Substitutions in a minibinder against UPF0102 protein DDZ66_07935

The target is UPF0102 protein DDZ66_07935 from Bacillota, possibly one domain of it: MNLGEQLAKEYLLGQGLQFVEANFRLRMGEIDLIMKDGETLVFVEVKYRTSERWGTSVEQVTGRKIQKIKRVAQGYLQGYFQDAPYVRFDVIGISPCGAGYRFNWVKGAFE

The starting binder: HKLTKEQKEVIDYAAKEFLKGNTPEIRKKVSKKVNKAFKGNKQAMHLLRGALKGSEELKEDLKDNYPEIAEALKKAREKYKKEQ

Folding the sequences together gives this model.
């Protein structure tokens, strides 16, 4: 798990989500984080920036990346034995901010 | 690399149970045993579970990444289909 993923995990745990796993991989791609928000299974794409930015409003994921994430998530659900969950796709942006980090969490960033 | 006796027994058990169907009760019973026998290898657990549910995609990933598990599952399925 890289620094951005560790920071995202710790941030989301602090927001009350539960950790499921990191770096779930199939042949076509990988999901950075899988979390639970109540009964909702949340697939999280982590965007880590190397520079400090103020006023950044929207985390962007390309349409090609979105389709890849959806296909990997579908594969995860095919191996999921629990009751059918609600599913959500989130994006979380992380950038340096002084001595710490700024988090930009976009719930339900795509469907 | 080599499956433990417990892992072989769980794969055999899972194959037999899933011939009965893919019900919540069967998934719960199989998951309990799979989680115990494959503790610490969540990818193997997911791929095996997907193969048990009939996912061709996860079955292929299982063959590629865990050929010993895939072979044990194939043999168990063949065994119990003949015993029907």
């Amino acid at each position: 798990m890289n620094l951005g993923e560790q920071l995202a995990k710790e941030y989301l745990l602090g927001q009350g989500l539960q950790f499921v796993e990191a770096n779930f991989r199939l042949r076509m791609g990988e999901i950075d984080l899988i979390m639970k928000d109540g009964e909702t299974l949340v697939f999280v794409e982590v965007k880590y920036r190397t520079s400090e930015r103020w006023g950044t409003s929207v985390e962007q994921v390309t349409g090609r990346k979105i389709q890849k994430i959806k296909r990997v998530a579908q594969g995860y659900l095919q191996g999921y034995f629990q009751d059918a969950p609600y599913v959500r796709f989130d994006v979380i942006g992380i950038s340096p901010c002084g001595a710490g980090y700024r988090f930009n969490w976009v719930k339900g960033a795509f469907e | 690399h080599k499956l433990t006796k417990e892992q072989k027994e769980v794969i055999d058990y899972a194959a037999k149970e899933f011939l009965k169907g893919n019900t919540p009760e069967i998934r719960k019973k199989v998951s309990k045993k799979v989680n115990k026998a494959f503790k610490g290898n969540k990818q193997a657990m997911h791929l095996l579970r997907g193969a048990l549910k009939g996912s061709e995609e996860l079955k292929e990933d299982l063959k590629d990444n865990y050929p010993e598990i895939a072979e044990a599952l194939k043999k168990a399925r063949e065994k119990y289909k003949k015993e029907q």

Nothing here was tested in a laboratory, so all structures and effects on binding are computed predictions.

Trial 1 changes R to Y at position 49, in the binder's third helix, and gives a predicted loss. A flexible, charged side chain becomes an aromatic ring, but neither version has a reliable placement on the target, so contacts cannot say why.

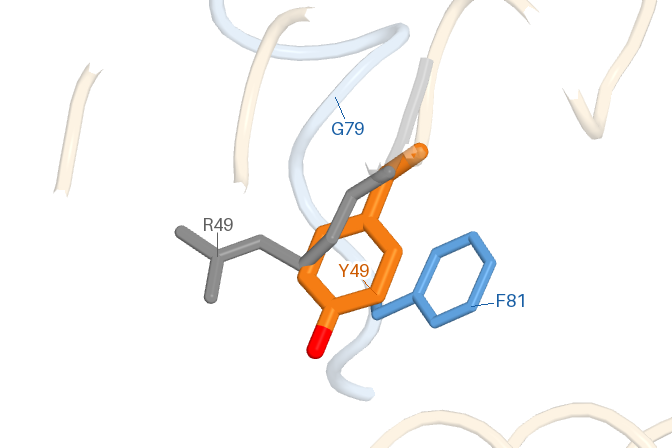
R to Y at position 49 near target G79 and F81, with the old side chain gray, the new one orange and target residues blue. Throughout, dashed lines are the polar contacts of just the one model drawn; the text follows the consensus of the predictions, so the two can differ.

Trial 2 combines R to K at position 27 (helix 2) with K to R at position 42 (helix 3), and underperforms in silico. Both substitutions keep a positive charge, and the binding mode stays unresolved.

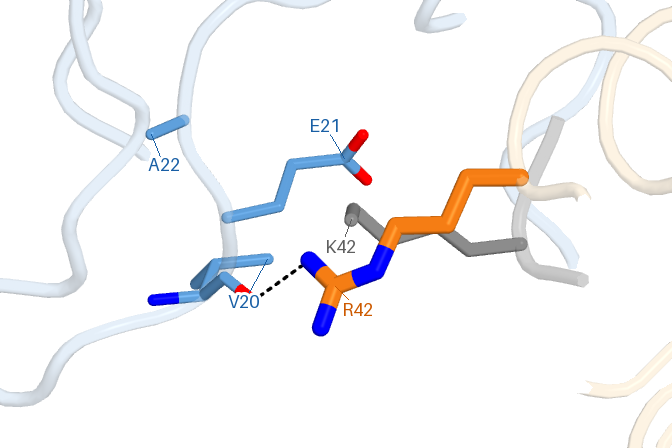
K to R at position 42, with target V20, E21 and A22.

Trial 3 makes K to R at position 42 alone, with no appreciable predicted change. The pose is still uncertain, but the comparison points to K27 as the likely liability in trial 2.

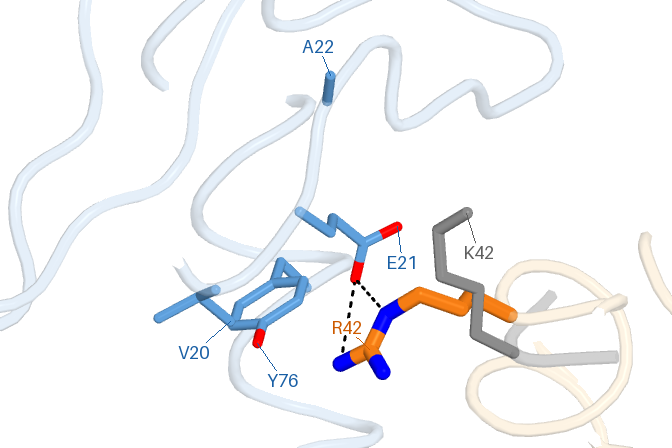
K to R at position 42, with target V20, E21, A22 and Y76.

In trial 4, L to F at position 47 (helix 3) and L to Q at position 58 (helix 4) bring a predicted loss. One leucine becomes bulkier and the other polar, and their effects cannot be separated.

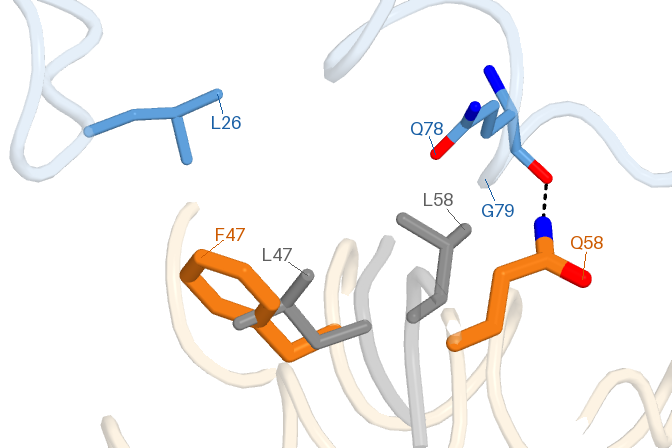
L to Q at position 58 and L to F at position 47, with the old binder overlaid on the new pose, near target L26, Q78 and G79.

Trial 5, G to R at position 50 (helix 3) with E to H at position 57 (helix 4), underperforms in silico. The pair adds bulk and makes the binder more positive, without settling it on the target.

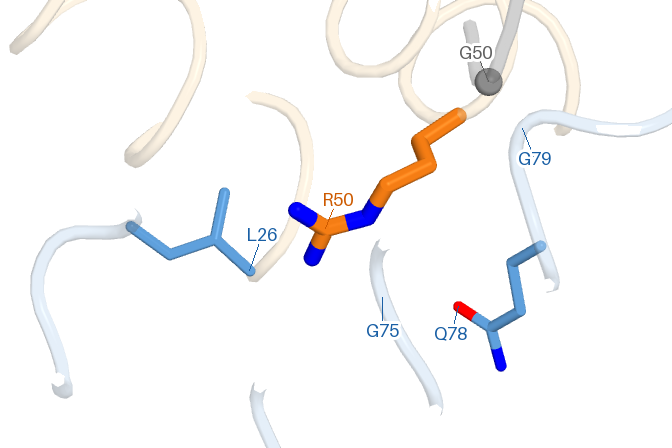
G to R at position 50, with target L26, G75, Q78 and G79.

Trial 6 changes S to D at position 55, a predicted loss. This puts a negative charge in the loop between helices 3 and 4, but no dependable contacts explain the result.

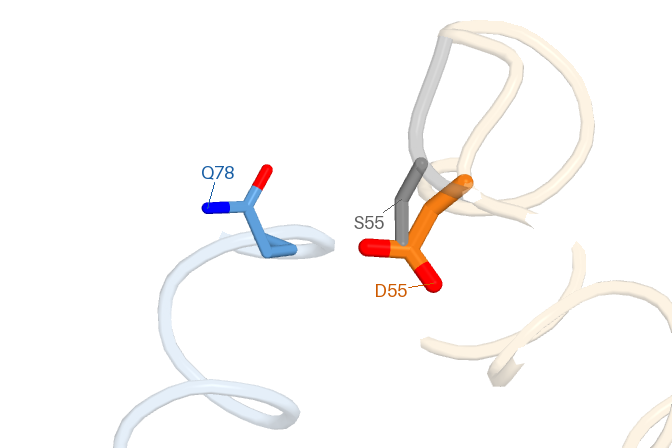
S to D at position 55, beside target Q78.

With H to F at position 46, in helix 3, trial 7 underperforms in silico. The larger, nonpolar ring leaves the docking uncertain.

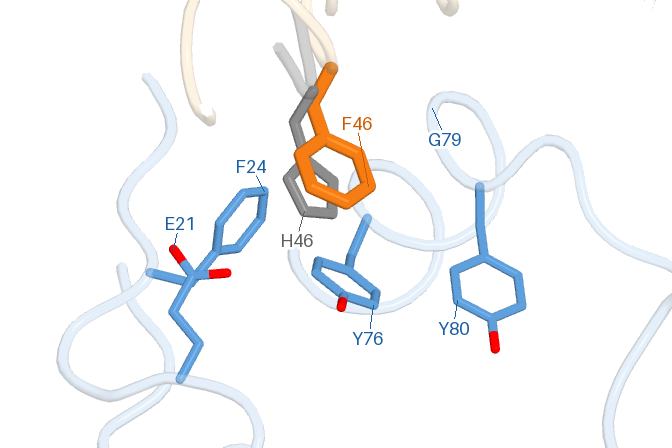
H to F at position 46, with target F24, Y76 and G79.

Trial 8, S to I at position 31, gives a predicted loss. A branched hydrophobic group replaces a small hydroxyl in helix 2, again with no trustworthy interface to interpret.

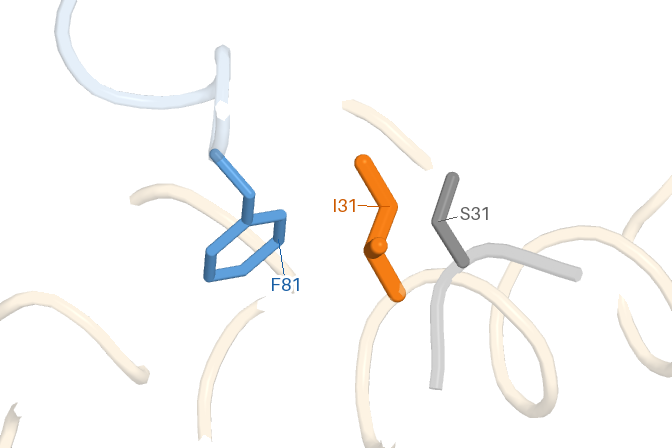
S to I at position 31, beside target F81.

Trial 9 pairs F to Y at position 18 (helix 1) with K to A at position 53 (helix 3), and underperforms in silico. Either the added hydroxyl or the missing lysine could be responsible. The starting binder remains the parent sequence.

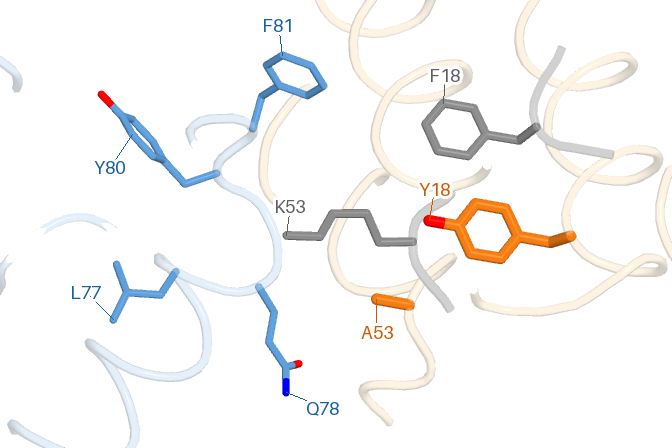
K to A at position 53 and F to Y at position 18, with target Q78, Y80 and F81.

Trial 10 combines K to R at position 42 with D to E at position 61 (helix 4), for a predicted gain. Where the pose was uncertain, a defined interface appears. Binder R42 hydrogen-bonds to the backbone of target V20 and rests against target E21. Binder E61 lies against target L26 and R27 and hydrogen-bonds to the R27 backbone. Since R42 alone made little difference, E61 probably matters, either by itself or in cooperation with R42. Both substitutions enter the parent sequence.

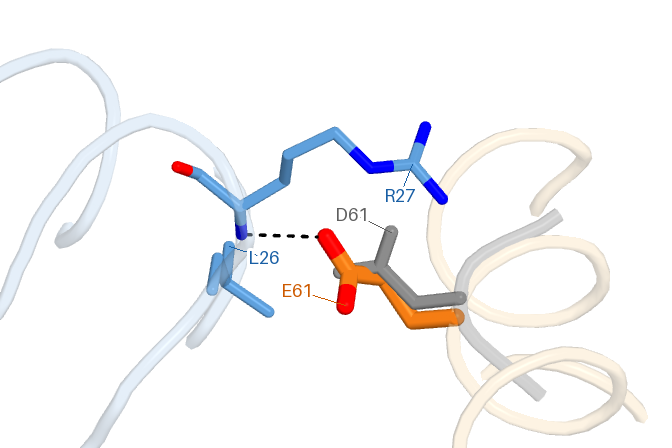
D to E at position 61, with target L26 and R27.

In trial 11, H to M at position 46 outperforms the parent sequence in silico. Histidine sat against target F24, Y76 and G79 and hydrogen-bonded to the Y76 backbone. Methionine gives up that bond but touches the same residues. Binder Q43 and L47 now also meet target F24, and binder R49 bonds to the backbone of target G79. A flexible, nonpolar chain may fit this aromatic patch better than a ring, letting its neighbors settle closer. M46 is carried forward.

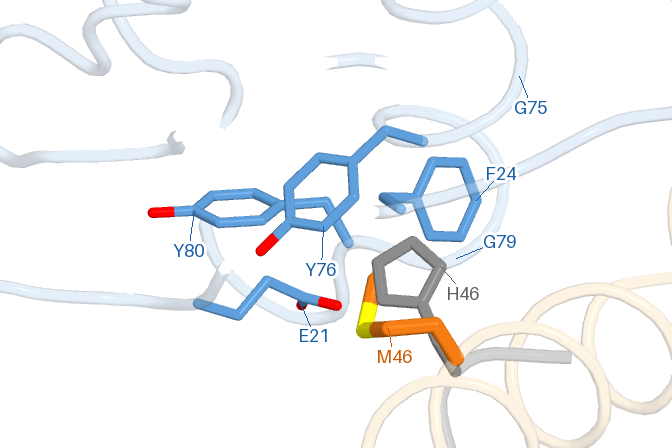
H to M at position 46, with target F24, Y76 and G79.

Trial 12, R to Q at position 49 with E to N at position 61, comes out about even in silico. Like arginine, binder Q49 bonds to the backbone of target G79 and contacts G79 and F81. Binder N61 keeps the contact with target L26 and the bond to the target R27 backbone, but no longer lies against R27, which gains a salt bridge to binder E60. Hydrogen bonding may matter more than charge at these two positions, though the effects could offset each other. Neither substitution is kept.

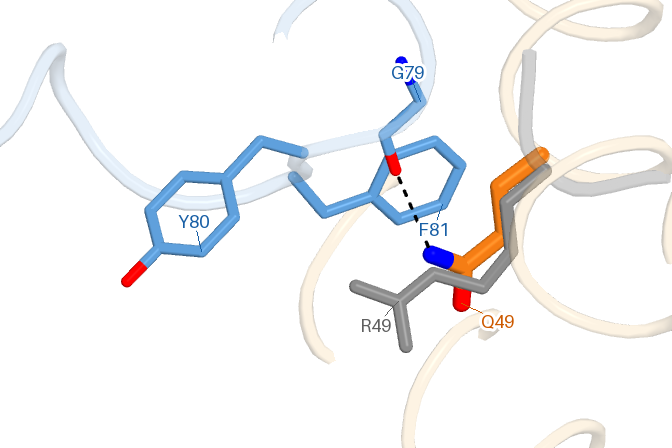
R to Q at position 49, with target G79, Y80 and F81.

Trial 13 changes M to F at position 46, and the predicted loss is large. Methionine's contacts with target F24, Y76 and G79 give way to an unresolved complex. Phenylalanine also fared poorly in trial 7, so hydrophobicity alone seems insufficient, and the rigid ring may be too bulky.

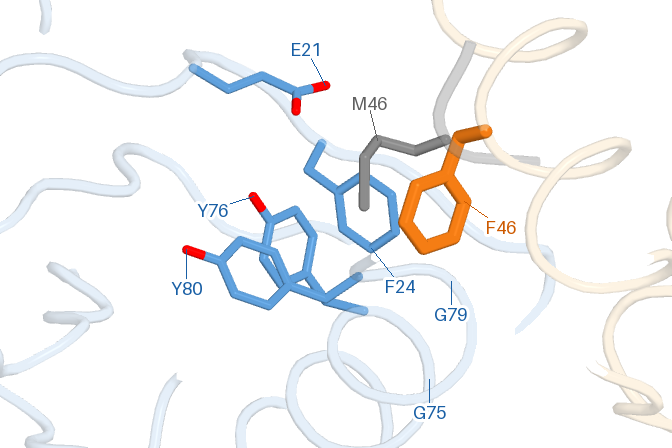
M to F at position 46, with target F24, Y76 and G79.

With L to H at position 58, trial 14 underperforms by a wide margin in silico. Leucine nestled against target L26, G75 and Q78, whereas the histidine variant has no reliable placement. Glycine leaves a shallow hollow on a helix, which plausibly suits an aliphatic side chain better than a polar ring. The loss in trial 4, which included Q58, is consistent with this.

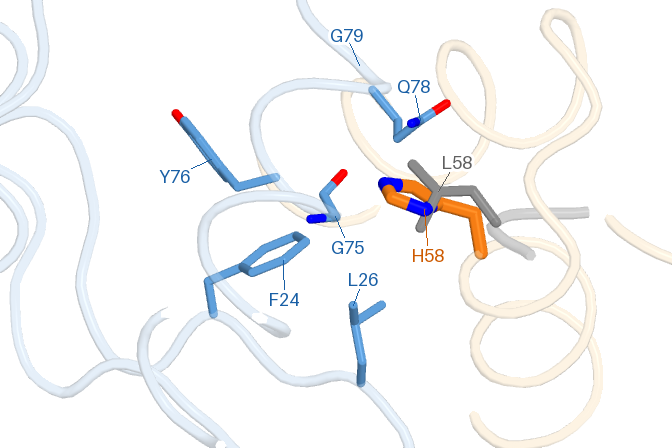
L to H at position 58, with target L26, G75 and Q78.

Trial 15, R to I at position 49, brings a large predicted loss. Arginine bonded to the backbone of target G79 and lay against G79 and F81, but with isoleucine the pose dissolves into uncertainty. Isoleucine's side chain cannot donate a hydrogen bond, and tyrosine, which lost in trial 1, holds its donor on a rigid ring. The site appears to prefer a flexible donor such as R or Q.

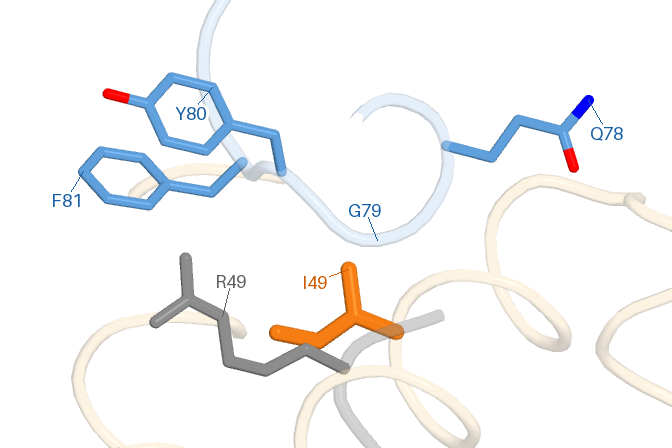
R to I at position 49, with target G79 and F81.

Trial 16 changes N to Q at position 65, in helix 4, for a large predicted gain. Asparagine made no lasting contact, while glutamine hydrogen-bonds to the backbone of target R25. One extra methylene probably brings the amide within reach of the target's strand. Elsewhere, binder R42 gains a hydrogen bond to target Y76, and binder D64 loses its salt bridge with target R27. Q65 joins the parent sequence.

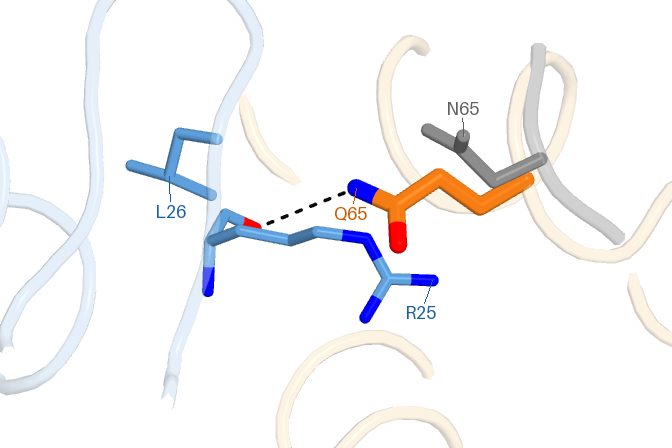
N to Q at position 65, with target R25 and L26.

In trial 17, F to Y at position 18 underperforms in silico. Phenylalanine touched target F81, and tyrosine has no consistent target contact. Binder R27 and K53 also stop pressing against F81, and binder R27 loses its bond to the F81 backbone. Binder M46 gains contact with target F24 and the D64 salt bridge returns, but these evidently do not compensate. The hydroxyl may disturb the snug enclosure around F81, and may have contributed to the loss in trial 9.

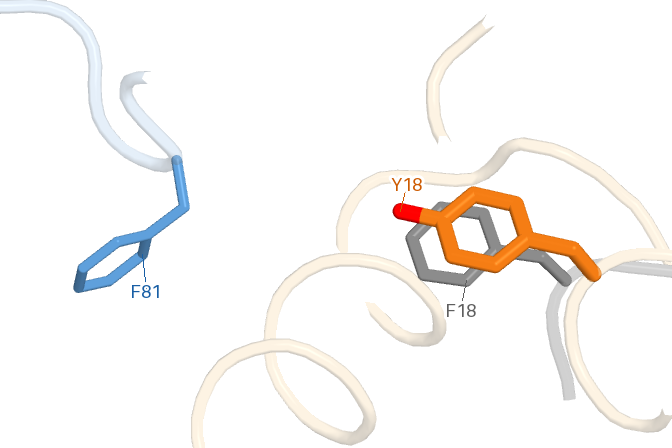
F to Y at position 18, beside target F81.

The best design comes from trial 16 and carries R42, M46, E61 and Q65. It far outperforms the starting binder in silico and has a confidently modelled interface.

Its sequence: HKLTKEQKEVIDYAAKEFLKGNTPEIRKKVSKKVNKAFKGNRQAMMLLRGALKGSEELKEELKDQYPEIAEALKKAREKYKKEQ

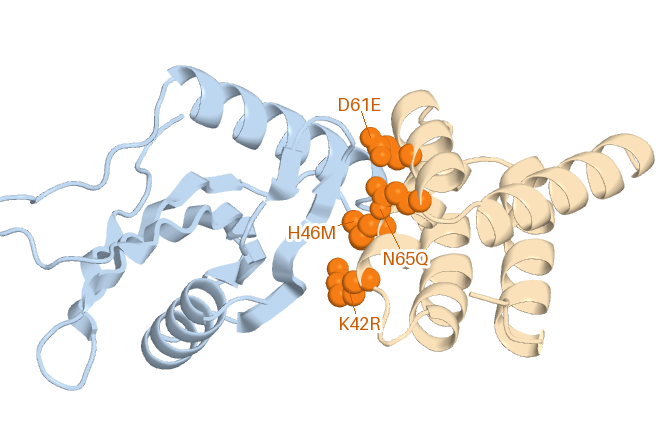
The final complex, with the target pale blue, the binder pale orange and side chains that differ from the start as orange spheres.

The predictions favor a binder that combines well-fitted nonpolar side chains with hydrogen bonds to the target's exposed backbone. The nonpolar center uses flexible M46 against target Y76 and G79, L47 against target F24, and aliphatic L58 against target G75 and Q78. Target F81 is enclosed by binder F18, R27, V30, S31, R49 and K53, with phenylalanine preferred over tyrosine at position 18.

Around this center, the predictions favor polar side chains that can reach the backbone: binder R42 to target V20, Q43 and Q65 to target R25, and E61 to target R27. Likewise, binder R49 bonds to target G79, and binder K53 to target Q78 and Y80. Q49 and N61 are tolerated as a pair. Binder S55 and E57 hydrogen-bond to target Q78, while binder R42 and E57 form salt bridges with target E21 and R71, respectively.

The substitutions most strongly disfavored in silico are F at position 46, I at 49 and H at 58. The predictions also argue against Y at 18 and, on weaker evidence from uncertain poses, Y at 49, I at 31, D at 55 and K at 27.